The target is an HD domain-containing protein from Candidatus Saccharibacteria.

Target sequence: METREKALMFFLEARNWPGFSVSWEKHSRNVAKIAEAVAMAVNKYQEEYLKLPSEINVDEAYAAGLLHDIGRTLEENPGLRHPIIGYEFLKSVGLEIPAQISMTHTYYDYHKIDRTEFWEEIDEASTKFTQDYMQTAELTDIDLLIQLADNMGHNSGIMTVSDRFCEILSRHRIRSATDHVRALYNLKQYFDKKAGINIYELFRDEIIRTTMIEPNGIMRERQQITDETEEKL

Starting nanobody, numbered sequentially along the chain: EVQLVESGGGLVQAGGSLRLSCAASGFVFSVFRFGWYRQAPGKQRVVVASISSGGSTDYANSVKGRFTISRDNAKNTVYLQMNSLKPEDTAVYYCARSFGPKGSVLLSWGQGTQVTVSS

Predicted starting complex, target first:
């Protein structure tokens, strides 16, 4: 309760910050929604089928999803510095799990995926901090869950990881795209096994509604929401 | 460990100049906004100048044209050049790191350095 309430307080406060966008708000709400629903499904499978205690703290997963990109709001145009900005802010207010996830959410399968093109967009000190952090970070299931949810949540709704990554590729060139896709499929499979279901079933209607089945439909409504094209990893 | 260490304060006659420095360590300097705040005896701390991560500056009206904030990302240092000093500039000056417009999301302060302007 305190964690969830505190996260919502800062999420709403971000509306007053220079980097706020409706796109960020909708994306972050969808990531939190996905993280909550998947965490509940994992815990249900653990308790009801496996007869084990709940594995994932749902309030922490929700809070981490809600706040994962808050670093984009604290300053105008932070770019790939947003993980560090969010980390520093969230640590300063005592939200240690969301603070770690601010750093880790972008860097799924960190040790396998070549991300040298990302470092070209930020300064050397930021790059070194990120590399040192990710080298020693001890990822939890909440870290992995937000990595997955970030790659299903879009400001327009909830997508398969395939559709979400294709949307990202429509806005960015990614040198190691094959490794990214493989990592995202592995994250999806990992949580399917933990939840004992295809987790897309938790969001069936949303996924059908949100997919790019009609590209012109998305383009017509989303052309005036150009901040969708400004979203970075 | 986060550290912000102010220096350069002292006693100066009205019309004189001082340059304050703030040495920063323990965090990624380049992502932050920095500000200089001052607290006169019996008063609340107030912002006098701020500088964004991109170098944009803001000043309180009472110091515009006289004070200049700057930053050196290579040296992890923030400066406040204070010219044409007045007795009402007498205060303890604090360096702070922050986010948001005019440093509205404040994270930490230094210990402060005394500036005394005599008539």
């Amino acid at each position: 309760m305190e964690t969830r309430e505190k996260a919502l307080m800062f999420f709403l406060e971000a509306r007053n910050w220079p980097g706020f966008s409706v796109s960020w708000e909708k994306h972050s709400r969808n990531v939190a929604k996905i993280a909550e629903a998947v965490a509940m499904a994992v815990n249900k499978y653990q308790e009801e089928y496996l007869k084990l205690p709940s594995e994932i703290n749902v309030d922490e997963a929700y809070a981490a999803g809600l706040l994962h990109d808050i670093g984009r709001t604290l300053e105008e145009n932070p770019g790939l510095r947003h993980p560090i900005i969010g980390y520093e802010f969230l640590k300063s207010v005592g939200l240690e799990i969301p603070a770690q996830i601010s750093m880790t959410h972008t860097y799924y399968d960190y040790h396998k995926i070549d991300r040298t093109e990302f470092w070209e967009e930020i300064d050397e000190a930021s790059t070194k901090f990120t590399q040192d952090y990710m080298q020693t970070a001890e990822l939890t299931d909440i870290d992995l869950l937000i990595q997955l949810a970030d790659n299903m949540g879009h400001n327009s709704g909830i997508m398969t990881v395939s559709d979400r990554f294709c949307e990202i590729l429509s806005r960015h060139r990614i040198r190691s795209a094959t490794d990214h896709v493989r990592a995202l499929y592995n994250l999806k499979q990992y949580f399917d096994k933990k939840a004992g279901i295809n987790i897309y079933e938790l969001f069936r209607d949303e996924i059908i509604r949100t997919t790019m089945i009609e590209p012109n439909g998305i383009m017509r409504e989303r052309q005036q929401i150009t901040d969708e094209t400004e979203e970075k990893l | 460990e986060v550290q912000l260490v102010e220096s350069g304060g002292g006693l100066v006659q009205a019309g004189g100049s001082l340059r304050l420095s703030c040495a920063a360590s323990g965090f990624v300097f380049s992502v932050f906004r920095f500000g200089w705040y001052r607290q006169a005896p019996g008063k609340q701390r107030v912002v006098v100048a701020s500088i964004s991560s991109g170098g944009s500056t803001d000043y309180a009206n009472s110091v515009k044209g006289r004070f200049t904030i700057s930053r050196d990302n290579a040296k992890n240092t923030v400066y406040l050049q204070m010219n044409s000093l007045k007795p009402e500039d007498t205060a303890v000056y604090y360096c702070a790191r922050s986010f948001g417009p005019k440093g509205s999301v404040l994270l930490s302060w230094g210990q402060g350095t005394q500036v005394t302007v005599s008539s």

Every structure here is computed, and all statements about binding are inferred from those structures rather than measured.

The first mutant has tryptophan in place of Phe99, a residue in the nanobody's CDR3 loop that rests against target Leu74, Glu75, Ile85, Glu88 and Phe89. It is predicted to bind far worse than the starting design. No reliable complex emerges, possibly because the larger indole ring does not fit the largely nonpolar site occupied by the phenyl ring.

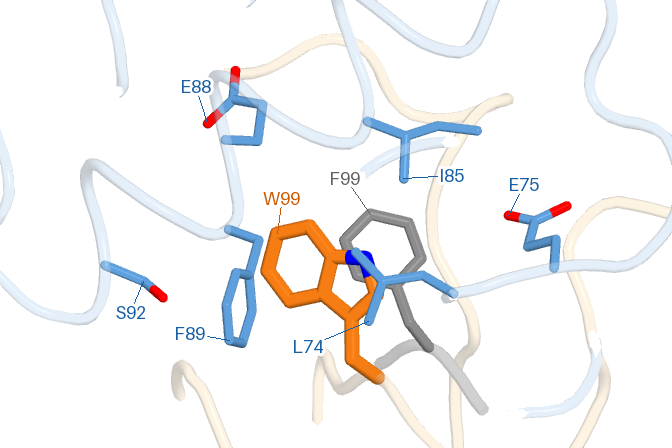
Tryptophan (orange) in place of Phe99 (gray), with target Leu74, Glu75, Ile85, Glu88, Phe89 and Ser92 in blue. Here and below, any dashes link polar atoms that lie close in one sampled model; the text goes by what most predictions agree on, which may be fewer bonds.

Leucine in place of Phe27 alters a CDR1 residue that only grazes target Glu88. Predicted binding is about the same, and the starting design is retained. Leu27 makes no lasting contact, and binder Leu107 loses its contact with target Glu88. The ring at position 27 apparently contributes little to the interface.

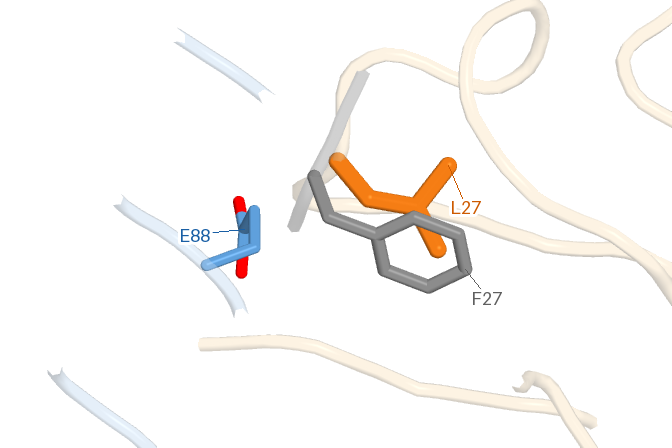
Leucine in place of Phe27, with target Glu88.

In CDR3, phenylalanine in place of Leu107 replaces a side chain lying against target Glu88 and Ser92. This mutant is predicted to bind worse. The ring keeps both contacts and reaches target Phe89, while binder Ser30 gains a hydrogen bond to target Ser126, so the contacts do not explain the decline.

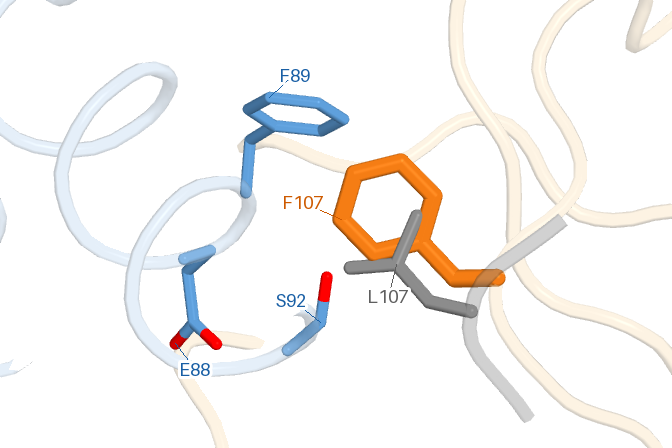
Phenylalanine in place of Leu107, with target Glu88, Phe89 and Ser92.

Glycine in place of Val31 changes a CDR1 residue that touches Arg81, Ile84 and Ile85 on a target helix. The prediction is for much worse binding, with no dependable placement of the nanobody. Removing the side chain probably leaves the two isoleucines uncovered and may also loosen the loop.

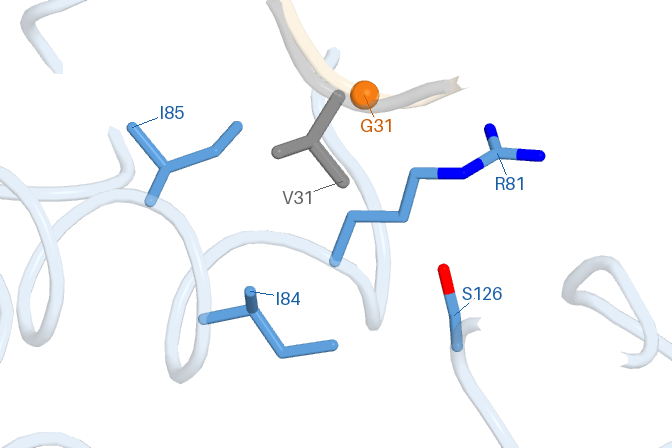
Glycine in place of Val31, overlaid on the earlier complex, with target Arg81, Ile84, Ile85 and Ser126.

The next mutant carries lysine in place of Val28, which sits in CDR1 against target Ile84, Ala125 and Phe129. It is predicted to bind far worse. Its position on the target is uncertain, but a long, charged side chain is likely a poor match for this nonpolar patch.

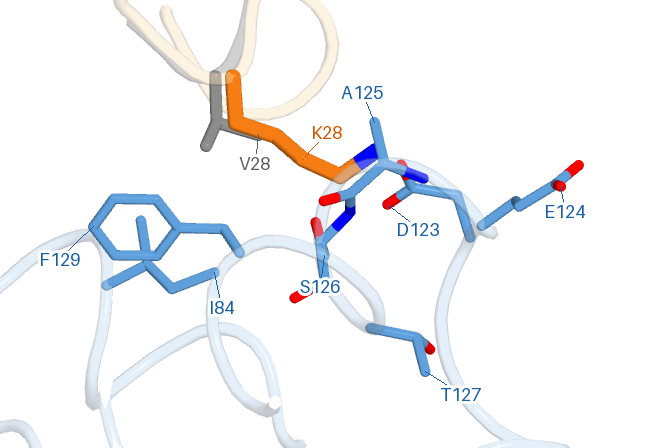
Lysine in place of Val28, overlaid on the earlier complex, with target residues including Ile84, Ala125 and Phe129.

Threonine in place of Val105 exchanges a methyl group for a hydroxyl where CDR3 meets target Trp17, Leu74 and Phe89. Predicted binding is far worse. Of these partners, Thr105 keeps only Phe89. Binder Gly100 loses its backbone hydrogen bonds to target Leu74 and Glu75, and binder Leu107 leaves target Glu88, although binder Ser53 gains a hydrogen bond to target Glu75. Because threonine and valine are similar in shape, the likely cause is a polar group in a hydrophobic site, which unsettles the surrounding loop.

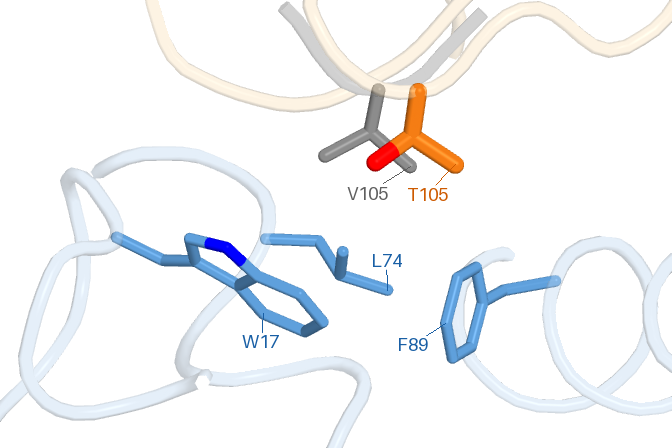
Threonine in place of Val105, with target Trp17, Leu74 and Phe89.

Proline in place of Phe99 returns to the CDR3 residue that spans target Leu74, Glu75, Ile85, Glu88 and Phe89. The mutant is expected to bind much worse, and no trustworthy arrangement of the two proteins is found. Proline probably cannot fill the phenyl ring's space, and it also restricts the backbone.

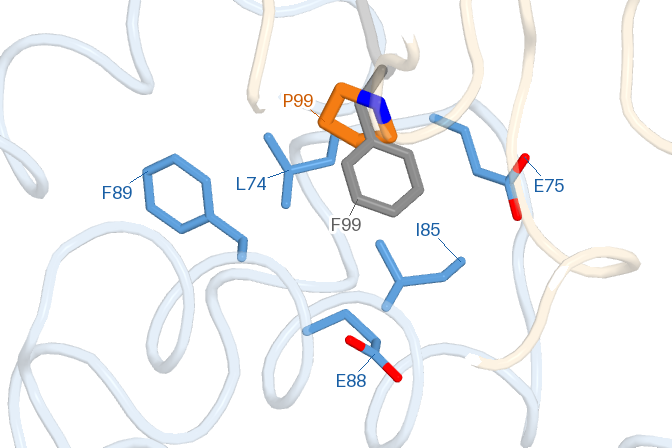
Proline in place of Phe99, with target Leu74, Glu75, Ile85, Glu88 and Phe89.

Arginine in place of Gly100 adds a side chain where the CDR3 backbone forms hydrogen bonds with target Leu74 and Glu75. Binding is predicted to be far worse. The complex is poorly defined, even though arginine could in principle pair with the glutamate. This close backbone approach may depend on glycine's small size or flexibility.

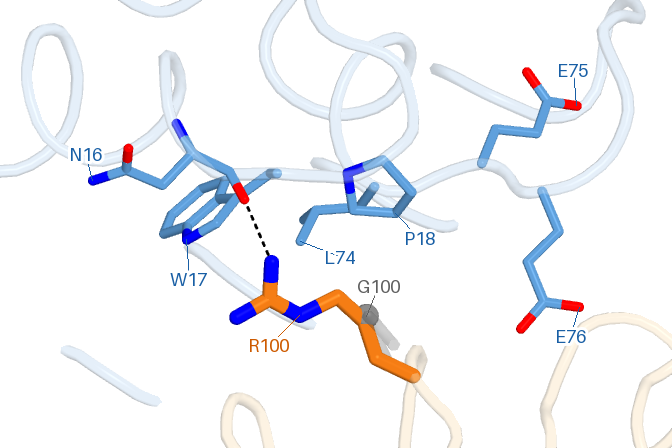
Arginine in place of Gly100, with target Asn16, Trp17, Pro18, Leu74, Glu75 and Glu76.

Another mutant has valine in place of Phe99, whose ring contacts target Leu74, Ile85 and Phe89 as well as Glu75 and Glu88. It is predicted to bind far worse and yields no convincing complex. Hydrophobicity alone seems insufficient here, as the short, branched side chain probably cannot span the site.

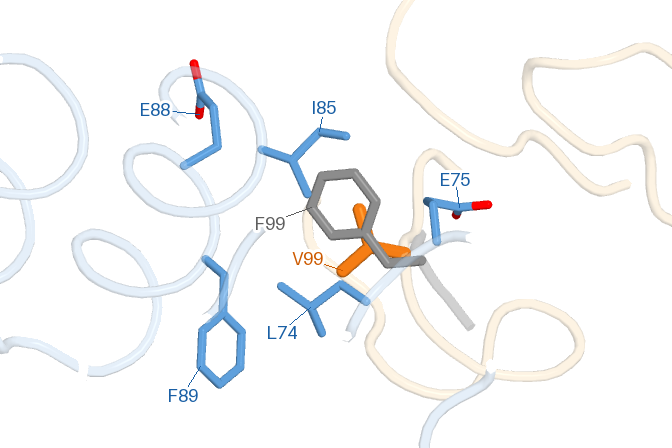
Valine in place of Phe99, with target Leu74, Glu75, Ile85, Glu88 and Phe89.

Serine in place of Gly103 affects a CDR3 position with no persistent target contact. The result is worse predicted binding. Ser103 does not engage the target either, so the cause may be indirect, such as a loop shape that glycine adopts more easily.

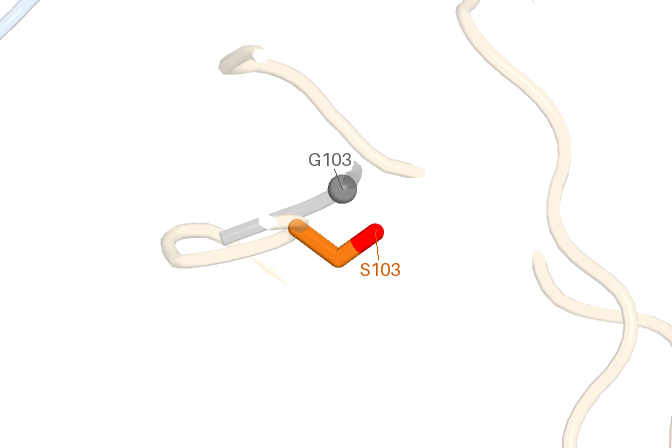
Serine in place of Gly103, with no target residue near enough to be drawn.

Methionine in place of Phe99 substitutes a flexible chain for the ring that meets target Leu74, Glu75, Ile85, Glu88 and Phe89. This mutant is predicted to bind much worse. Met99 retains only target Glu88 and Phe89. Target Leu74 also loses its backbone hydrogen bond with binder Gly100 and its contact with binder Val105, and binder Leu107 parts from target Glu88. Together with the tryptophan, proline and valine mutants, this suggests that the size and flat shape of phenylalanine help seat the whole loop.

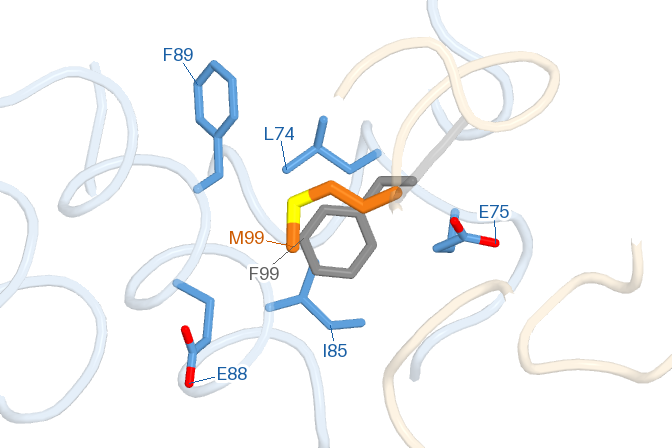
Methionine in place of Phe99, with target Leu74, Glu75, Ile85, Glu88 and Phe89.

Asparagine in place of Val28 introduces an amide where CDR1 touches target Ile84, Ala125 and Phe129. Far worse binding is predicted, and the starting nanobody remains the best design so far. The mutant cannot be placed reliably. Since a small neutral polar residue fares as poorly as lysine, this patch probably requires a nonpolar partner.

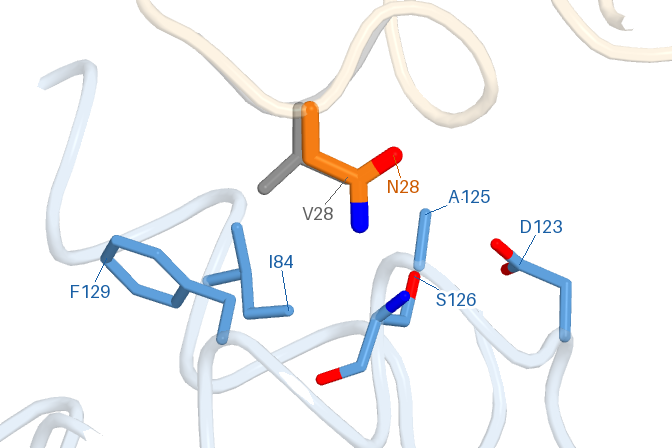
Asparagine in place of Val28, overlaid on the earlier complex, with target Ile84, Asp123, Ala125, Ser126 and Phe129.

Leucine in place of Pro101 changes the CDR3 residue resting on Pro18 in a target loop. The mutant is predicted to bind better and becomes the best design so far. Leu101 only brushes target Pro18, so direct contacts do not account for the gain. One possibility is that releasing proline's backbone constraint lets neighboring residues settle more comfortably.

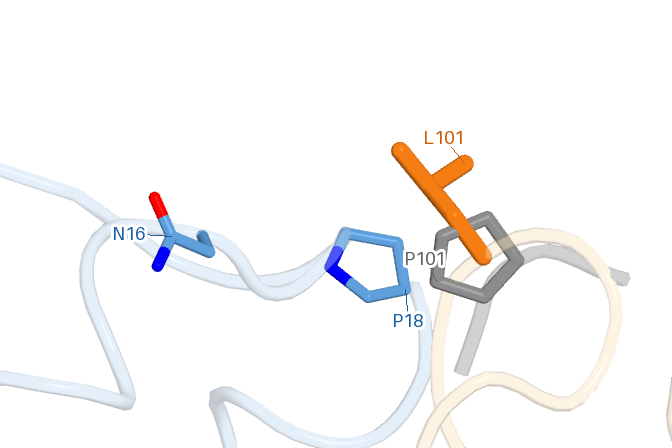
Leucine in place of Pro101, with target Asn16 and Pro18.

With Leu101 carried forward, the next change is tyrosine in place of Gly100, whose backbone bonds to target Leu74 and Glu75. Predicted binding is far worse than for the best design so far. Tyr100 lies against target Pro18, but the backbone hydrogen bonds are gone. Binder Val28, Phe99 and Leu107 also lose contact with target Ala125, Glu75 and Ser92, respectively. As with arginine, a large side chain seems incompatible with the loop's close approach.

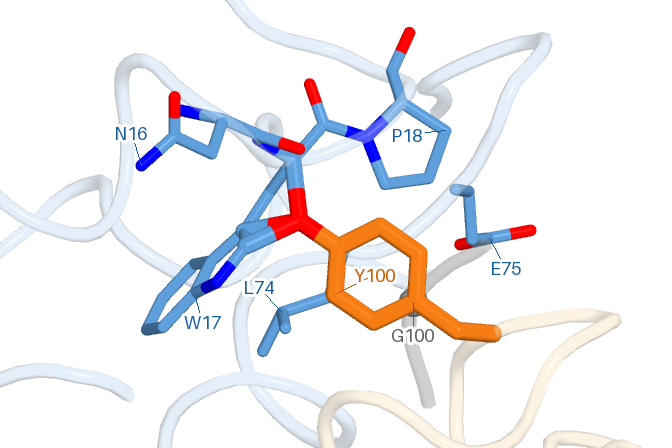
Tyrosine in place of Gly100, with target Asn16, Trp17, Pro18, Leu74 and Glu75.

Histidine in place of Phe32, again on the Leu101 design, alters a CDR1 ring that leans on target Glu88. This mutant is predicted to bind better, and the change is kept. His32 maintains that contact, while binder Val28 gains a backbone hydrogen bond to target Glu88 and loses its contact with target Ala125. A smaller, polar ring plausibly suits the carboxylate better and may give it room to reach the CDR1 backbone.

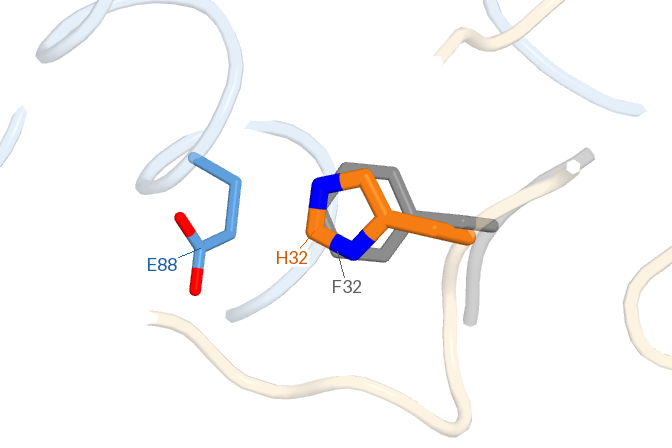
Histidine in place of Phe32, with target Glu88.

On the design carrying Leu101 and His32, tyrosine in place of Phe27 adds a hydroxyl to a CDR1 ring in marginal contact with target Glu88. The mutant is predicted to bind worse, and the change is dropped. Tyr27 touches that glutamate just as lightly, leaving the decline unexplained by contacts.

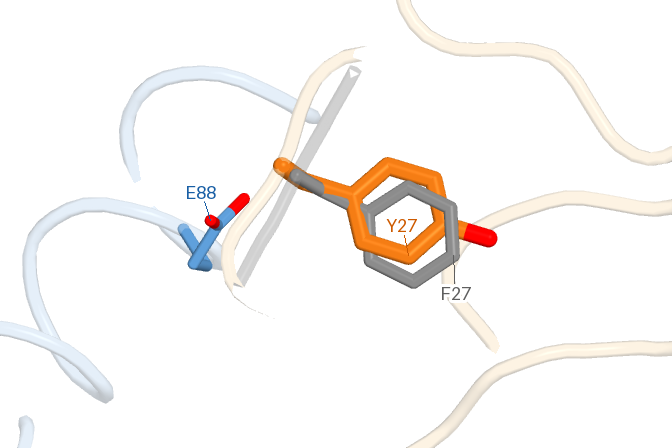
Tyrosine in place of Phe27, with target Glu88.

The best design overall has histidine in place of Phe32 and leucine in place of Pro101. It is predicted to bind far better than the starting nanobody, and its interface is modelled with confidence.

Final sequence: EVQLVESGGGLVQAGGSLRLSCAASGFVFSVHRFGWYRQAPGKQRVVVASISSGGSTDYANSVKGRFTISRDNAKNTVYLQMNSLKPEDTAVYYCARSFGLKGSVLLSWGQGTQVTVSS

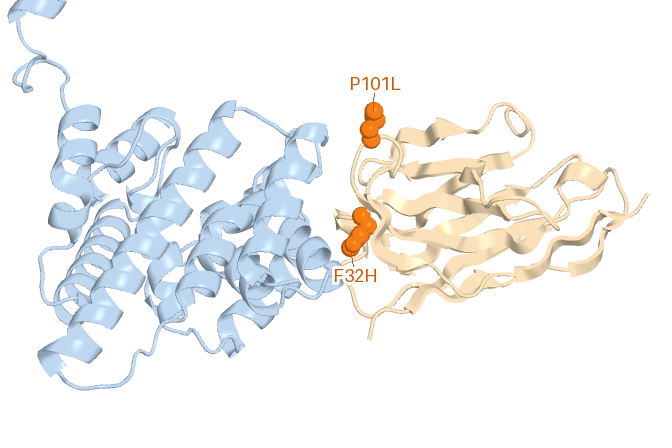
The final complex, with the target in pale blue, the nanobody in pale orange, and its His32 and Leu101 side chains as orange spheres.

Against this target, the predictions favor closely fitted nonpolar side chains in two binder loops. In CDR1, Val28 and Val31 together cover target Ile84, Ile85 and Phe129. In CDR3, Phe99 and Val105 cover target Trp17, Leu74, Ile85 and Phe89, while Gly100 supplies backbone hydrogen bonds to target Leu74 and Glu75. Leucine is preferred to proline at binder position 101 and to phenylalanine at 107, and glycine is preferred to serine at 103.

Polar partners complete the interface. Target Glu88 meets binder His32, forms a salt bridge with binder Arg97 and accepts a hydrogen bond from the binder's Val28 backbone. In the final model, binder Arg33 also forms a salt bridge with target Glu75, and binder Ser30 bonds to target Asp123 and Ser126, although no mutant tests this serine or either arginine. The predictions argue against polar or charged side chains at binder positions 28 and 105, removing the side chain at 31, adding bulk at 100, tyrosine at 27, and exchanging Phe99 for a larger, smaller or more flexible residue.